# Shaping a nanobody against an N-acetyltransferase domain

A tyrosine near the end of the target chain is the landmark of this site, with side chains from the nanobody's CDR1, CDR3 and framework gathered around it. The target is an N-acetyltransferase domain-containing protein.

Target sequence: MIYTTSIKNITKDQLNGFFVGWPNPPSSEVHLKLLEKSSHVVLAIAQESKQVIGFITANSDDVLSAYIPFLEVLPAYQGQGIGKQLVKEMFNVLSDIYMIDLMCDEDLMGYYEKLGMQQAHGMIRRNYSKQSGL

Starting nanobody: EVQLVESGGGLVQPGGSLRLSCAASGSLDGINLKAWYRQAPGKGRELVAGIDSGGNTEYADSVKGRFTISRDNAKNTLYLQMNSLRPEDTAVYYCAFIRPGRSAAYTYAYWGQGTLVTVSS

Co-folded model of the target and the binder:
């Protein structure tokens, strides 16, 4: 398993199977664009297939604040600590940033608390007609 | 667990109308969007119309002014009134009830079986 902070040599053909369960998910082309437009990215890449098997993104002003909107590991690779390592690598990337915020489902709150995060309140809004990124 | 059953599809001539119904059963806790999607042969699935928990509606540009989404919360039923139907509206129409994950990477959707709408002379 290789972890990288660079998307320089990543092609859409390496981005398969993400956005699991989404009614109208982005294509691999749109997924690559999402990575390119993110302030920071960490990828987990399987050495044998060269497929991206997990990713995390952050958007940041690179002065005070960052938000982590995406963390996903492909179903076949879950339960192996890859998500935890992706978060750890991203926290290293954001080590100079004051605010590092995210939203998570209730079953992940304990996980993030062990990493030094504190529970807070938030609001979400989804513009469902734009789920595919087009 | 949410179970969805669509009805009301069929064959209709251009310019005609159909009304689709979606009956829901089970717990609807956390459902943020009740929506109709469609999938034409050889194409991806697209959002046709949605109504959120606050009652706000949204429509695909291709159906605005012709389709109307509505709901009956007492009967747990979602409707799609389709007027001025065109051949390009031909698709399998799916009812979906969506619970968003707190993380943007996760979306939990319940789907009906689909109902075929064919618009042809």

Every structure and every verdict on binding here is computed, not measured. Numbering runs sequentially along each chain, without an antibody scheme.

That landmark is the target's Tyr128. Nearby, the nanobody's framework rests on target Pro23, while CDR3 reaches toward target Trp22 and the stretch from Met103 to Asp105. All substitutions are in the nanobody, and each variant is built on and compared with the working design, the best so far.

Variant 1. Arg102His replaces a CDR3 arginine that lies against target Met103, Cys104 and Asp105, its backbone hydrogen-bonding to Asp105. Following this substitution, the target is predicted to be bound far more weakly, and the starting design stays. No reliable binding pose emerges. A short, rigid, polar ring may be unable to follow the surface as arginine's flexible stem does.

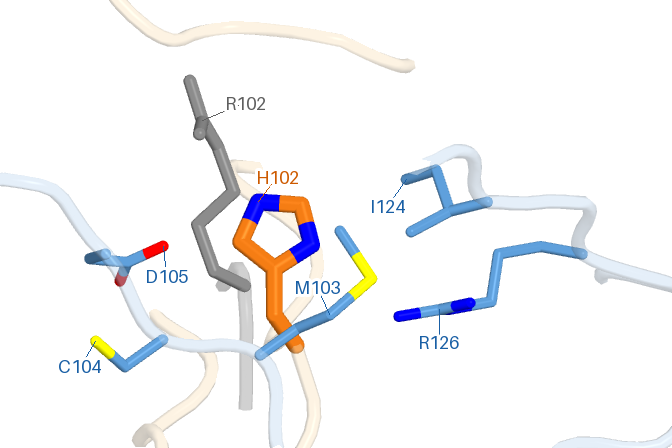
Arg102His beside target Met103, Cys104 and Asp105, with the old side chain gray, the new one orange and target residues blue. Dashes in these pictures mark polar contacts in a single prediction; the description keeps to bonds found in a majority of the models.

Variant 2. Tyr108Trp changes a CDR3 tyrosine that hydrogen-bonds to target Asp105. With tryptophan in place, the nanobody is expected to bind less well, so it is dropped. The larger ring touches Asp105 without the hydrogen bond, and nanobody Thr107 loses contact with target Pro23. Tyrosine's hydroxyl probably suits the carboxylate better.

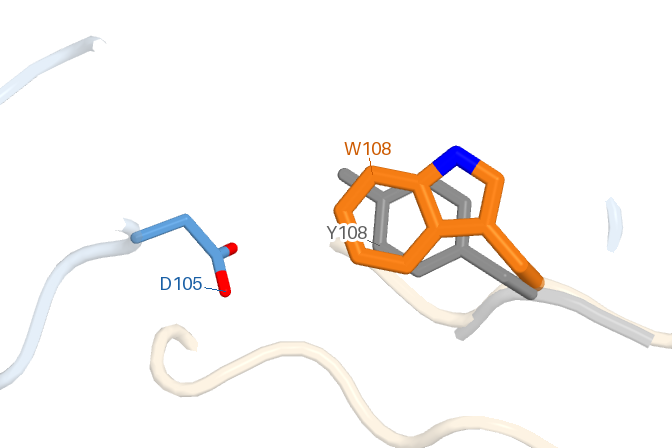
Tyr108Trp next to target Asp105.

Variant 3. Ile98Leu/Pro100Asn/Arg102Lys alters CDR3, where Ile98 touches target Pro23 and Tyr128, Pro100 meets target Ile124, and Arg102 covers target Met103 to Asp105. The modelled complex forms less readily, and the substitutions are discarded. Leu98 keeps its partners, but Asn100 only grazes the target and Lys102 moves to target Leu108. The pose shifts, gaining some polar contacts while pulling nanobody Asn32 off Tyr128. No single substitution can be blamed.

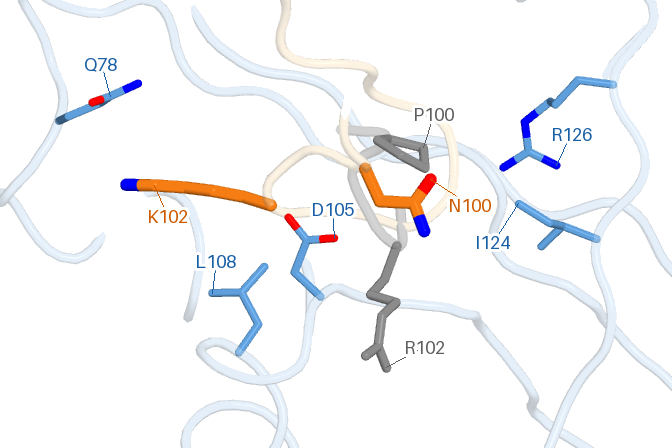
Arg102Lys and Pro100Asn near target Asp105, Leu108, Ile124 and Arg126, with the old binder laid onto the new pose.

Variant 4. Ala104Glu lengthens a CDR3 residue that touches target Phe70 and shares a backbone hydrogen bond with target Pro69. Against the working design, it raises predicted affinity and is carried forward. Glu104 lies along target Cys104, Asp105 and Leu108, hydrogen-bonding to the Asp105 backbone. Two negative charges now sit close together, but nanobody Arg99 and Arg102 gain salt bridges to Asp105. These and the extra packing plausibly outweigh the repulsion.

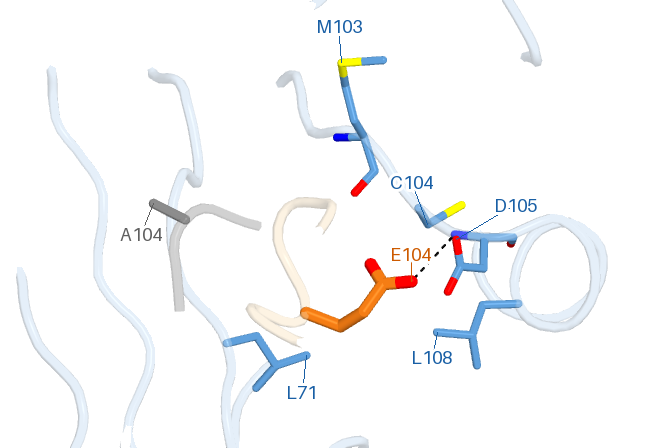
Ala104Glu among target Cys104, Asp105 and Leu108, with the old binder laid onto the new pose.

Variant 5. Ser103Thr adds a methyl group to a CDR3 serine that touches target Pro69 and hydrogen-bonds to the backbones of target Ile68, Leu71 and Met103. It does essentially nothing to predicted binding and is not adopted. Threonine preserves those bonds and adds contact with target Ile68, Phe70 and Leu102, while nanobody Arg102 leaves target Ile124. The hydroxyl common to both residues may be what matters.

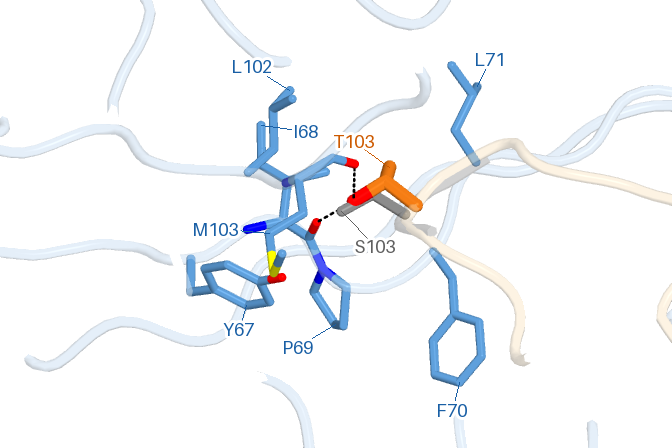
Ser103Thr among target Ile68, Pro69, Phe70, Leu71, Leu102 and Met103.

Variant 6. Glu58Asp/Ser103Lys/Thr107Ser changes Ser103 along with CDR2's Glu58, which hydrogen-bonds to target Ser129, and CDR3's Thr107, which hydrogen-bonds to and rests on target Trp22. The target is predicted to be held far more weakly, and the variant is set aside. There is no dependable pose to inspect. Lysine seems a poor fit for the snug spot serine occupied, though shortening Glu58 or trimming Thr107 could also contribute.

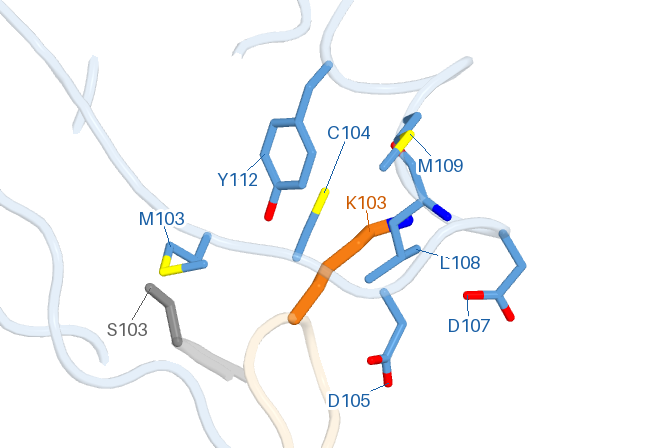
Ser103Lys near target Met103, Cys104, Asp105 and Leu108, with the variant laid onto the earlier design's pose.

Variant 7. Asp52Asn/Ser103Thr/Ala109Thr combines the threonine at 103 with changes to CDR2's Asp52, which has no stable target contact, and CDR3's Ala109, which brushes target Gly21 and Pro23. With these in place, the nanobody is expected to bind better, and this becomes the working design. Thr109 hydrogen-bonds to the Gly21 backbone and leans on Pro23, Thr103 repeats its earlier contacts, and Asn52 remains uninvolved. Nanobody Arg102 loses its salt bridge. Since Ser103Thr alone was neutral, Thr109 is a plausible contributor, but its effect is not isolated.

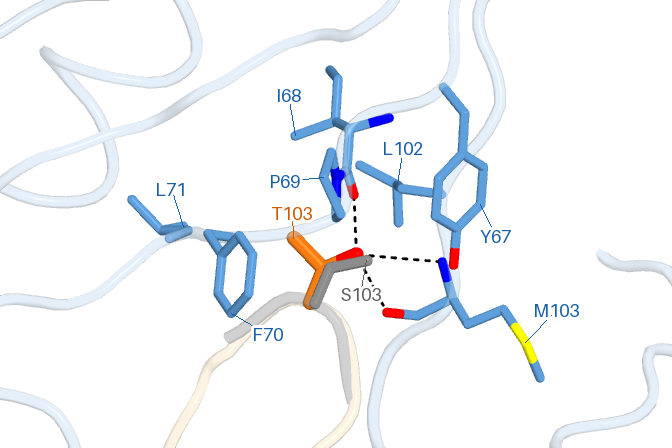
Ser103Thr beside target Ile68, Pro69, Phe70, Leu71, Leu102 and Met103.

Variant 8. Pro100Arg replaces the CDR3 proline, which now rests against target Arg126. With this substitution, the complex is predicted to form far less readily, so proline stays. The model finds no convincing pose. Arginine would bring like charges together and remove proline's restraint on the loop, and either could be costly.

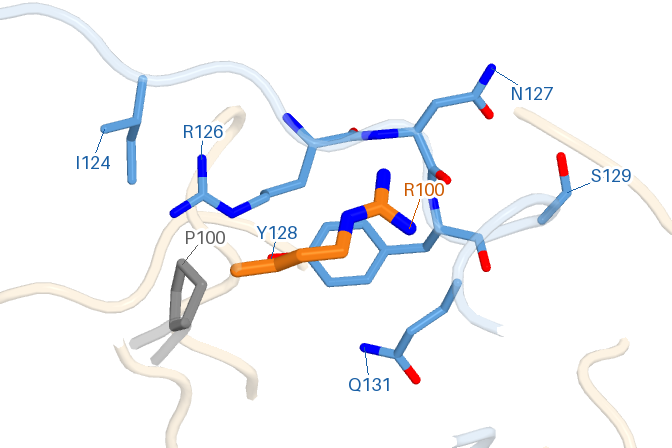
Pro100Arg near target Ile124, Arg126 and Tyr128, with the variant laid onto the earlier design's pose.

Variant 9. Leu33Phe/Glu104Pro/Thr107Gln spans CDR1 and CDR3. Leu33 touches target Tyr128, Glu104 now meets target Leu71 and Leu108 and hydrogen-bonds to target Tyr112, and Thr107 lies along target Val20 to Trp22. Relative to the working design, computed affinity falls sharply, and the variant is dropped. Phe33 still meets Tyr128, but Pro104 sits by target Pro69 and Trp22, and Gln107 touches Trp22 without threonine's hydrogen bonds. Nanobody Thr103 also loses its bond to target Ile68, suggesting that CDR3 has been unseated.

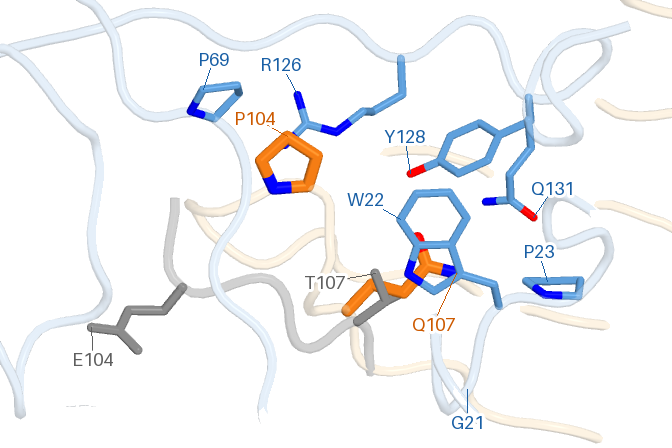
Glu104Pro and Thr107Gln near target Gly21, Trp22, Pro23 and Pro69, with the old binder laid onto the new pose.

Variant 10. Leu33Ile/Ile98Phe/Glu104Asp reshapes two residues touching target Tyr128 and shortens the glutamate that reaches target Leu108 and Tyr112. The predicted effect is a large loss of binding, and nothing is kept. Without a trustworthy pose, the cause is uncertain. Phenylalanine may crowd the space between target Pro23 and Tyr128, or aspartate may fall short of glutamate's partners.

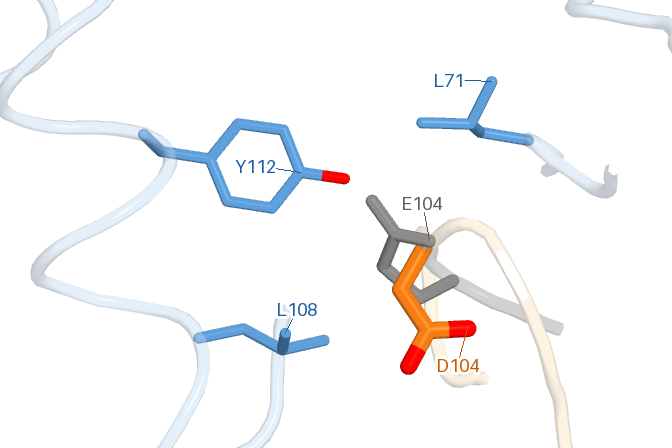
Glu104Asp near target Leu71, Leu108 and Tyr112.

Variant 11. Ala105Pro changes a CDR3 residue that shares a backbone hydrogen bond with target Leu71. Following this substitution, the target is predicted to be bound about as well, and alanine stays. Proline has no backbone NH and loses that bond, but its ring meets target Trp22, Phe70 and Glu72, and its backbone accepts a hydrogen bond from Trp22. The gains and losses may cancel.

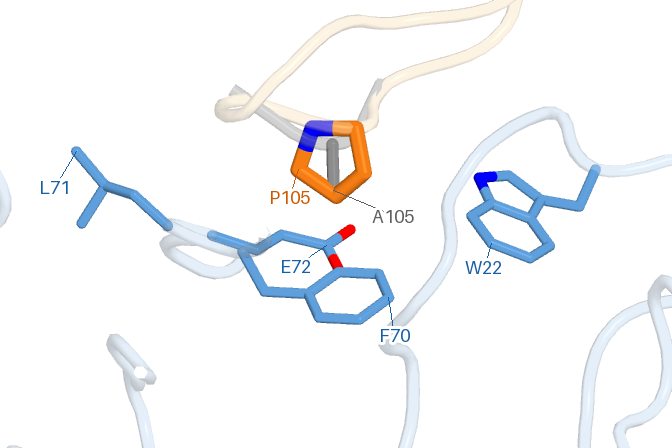
Ala105Pro among target Trp22, Phe70, Leu71 and Glu72.

Variant 12. Asn56Leu/Arg102Ser/Tyr106Phe changes CDR2's Asn56, which skims target Arg125, and Arg102, now lying on target Met103 and Cys104. It also removes the hydroxyl of CDR3's Tyr106, which touches target Val20 and Glu72 and hydrogen-bonds to target Gln78 and the Val73 backbone. This nanobody is expected to bind less well and is not retained. Leu56 remains marginal, and Ser102 gains hydrogen bonds to the target backbone, but Phe106 keeps only Val20. The missing hydroxyl is a likely cause, though it is not tested alone.

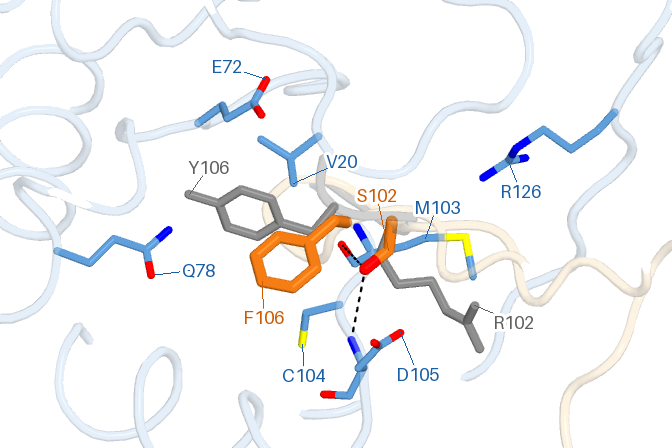
Arg102Ser and Tyr106Phe with target Val20, Glu72, Gln78, Met103, Cys104 and Asp105.

Variant 13. Arg102Leu puts a hydrophobic side chain in place of the arginine on target Met103 and Cys104. The complex is predicted to form more readily, and the substitution joins the working design. Leucine keeps both partners and adds target Asp105 and Ile124. Arginine had already lost its salt bridge, so its charge was probably offering little. Leucine appears to cover this patch well, which polar histidine may have failed to do in the starting design.

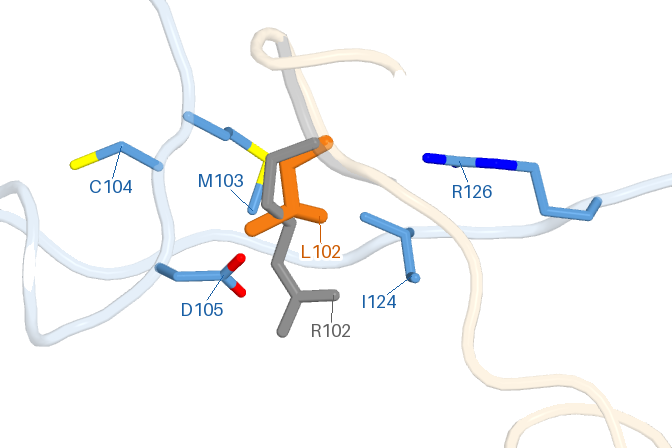
Arg102Leu against target Met103, Cys104, Asp105 and Ile124.

Variant 14. Ile98Leu, now alone, moves the branch point of the side chain between target Pro23 and Tyr128. Against the working design, it lowers predicted affinity, so isoleucine stays. Leucine touches the same residues, and the contacts do not explain the loss. This substitution may also have contributed to the result of variant 3.

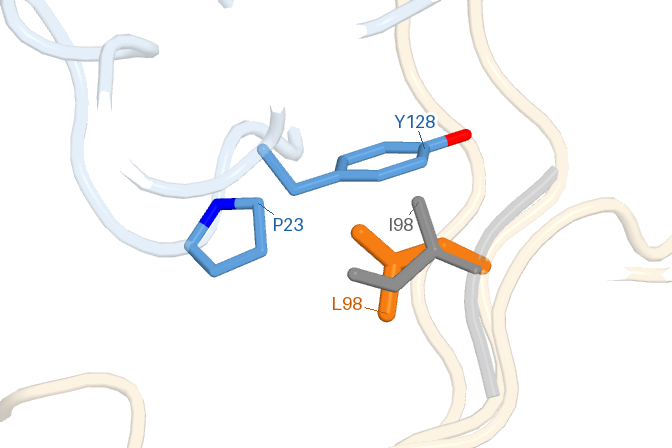
Ile98Leu with target Pro23 and Tyr128.

Variant 15. Leu33Phe, also alone, makes the CDR1 contact with target Tyr128 aromatic. It leaves predicted binding essentially unchanged and is not adopted. Phenylalanine rests on Tyr128 as leucine does, so the position seems to accept either. That points toward the CDR3 substitutions as the source of the loss in variant 9.

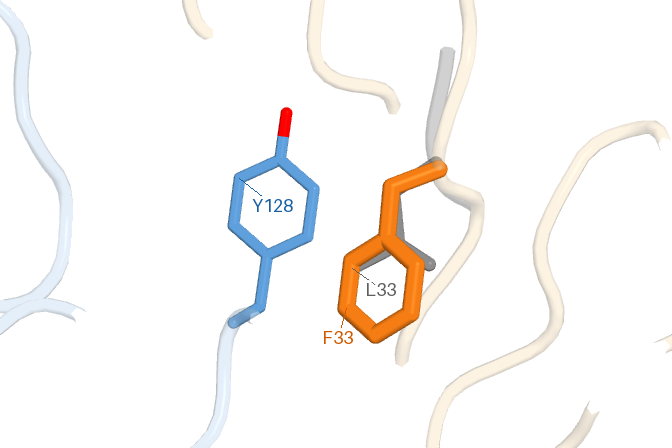
Leu33Phe beside target Tyr128.

The best design overall is variant 13, carrying Asp52Asn/Arg102Leu/Ser103Thr/Ala104Glu/Ala109Thr. It is predicted to bind far better than the starting nanobody, with a confidently modelled interface.

Final nanobody: EVQLVESGGGLVQPGGSLRLSCAASGSLDGINLKAWYRQAPGKGRELVAGINSGGNTEYADSVKGRFTISRDNAKNTLYLQMNSLRPEDTAVYYCAFIRPGLTEAYTYTYWGQGTLVTVSS

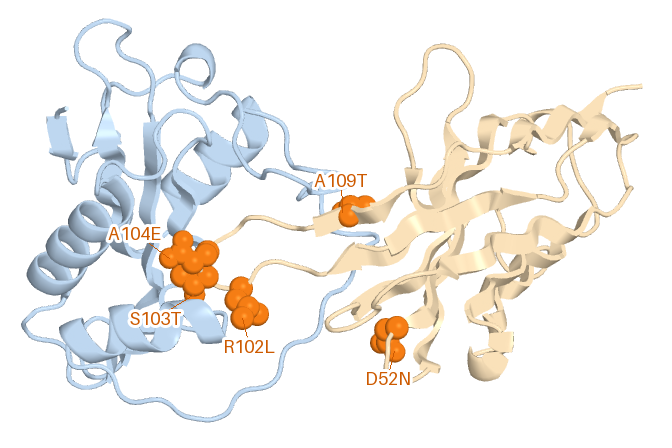
The final complex, with the target pale blue, the binder pale orange and side chains that differ from the start shown as orange spheres.

The predictions favor a binder that surrounds target Tyr128 and Pro23 with hydrophobic side chains: isoleucine at 98, leucine or phenylalanine at 33, and framework Tyr37, Leu47 and Trp111. Nanobody Asn32 and Glu58 add hydrogen bonds at target Tyr128 and Ser129.

Along CDR3, they favor proline at 100, leucine at 102 over the target's Met103 and Ile124 patch, serine or threonine at 103, and glutamate at 104 reaching target Leu108. Alanine and proline both serve at 105. The best design also uses Tyr106 to bond with target Val73 and Gln78, and Thr107 and Thr109 to hold the target's Val20 to Trp22 loop, although none of these is tested alone.

The clearest things to avoid are arginine at 100 and histidine at 102, followed by leucine at 98 and tryptophan at 108. Lysine at 103, proline or aspartate at 104, and replacements for Tyr106 or Thr107 appear only in combinations predicted to bind worse, so they remain suspect individually.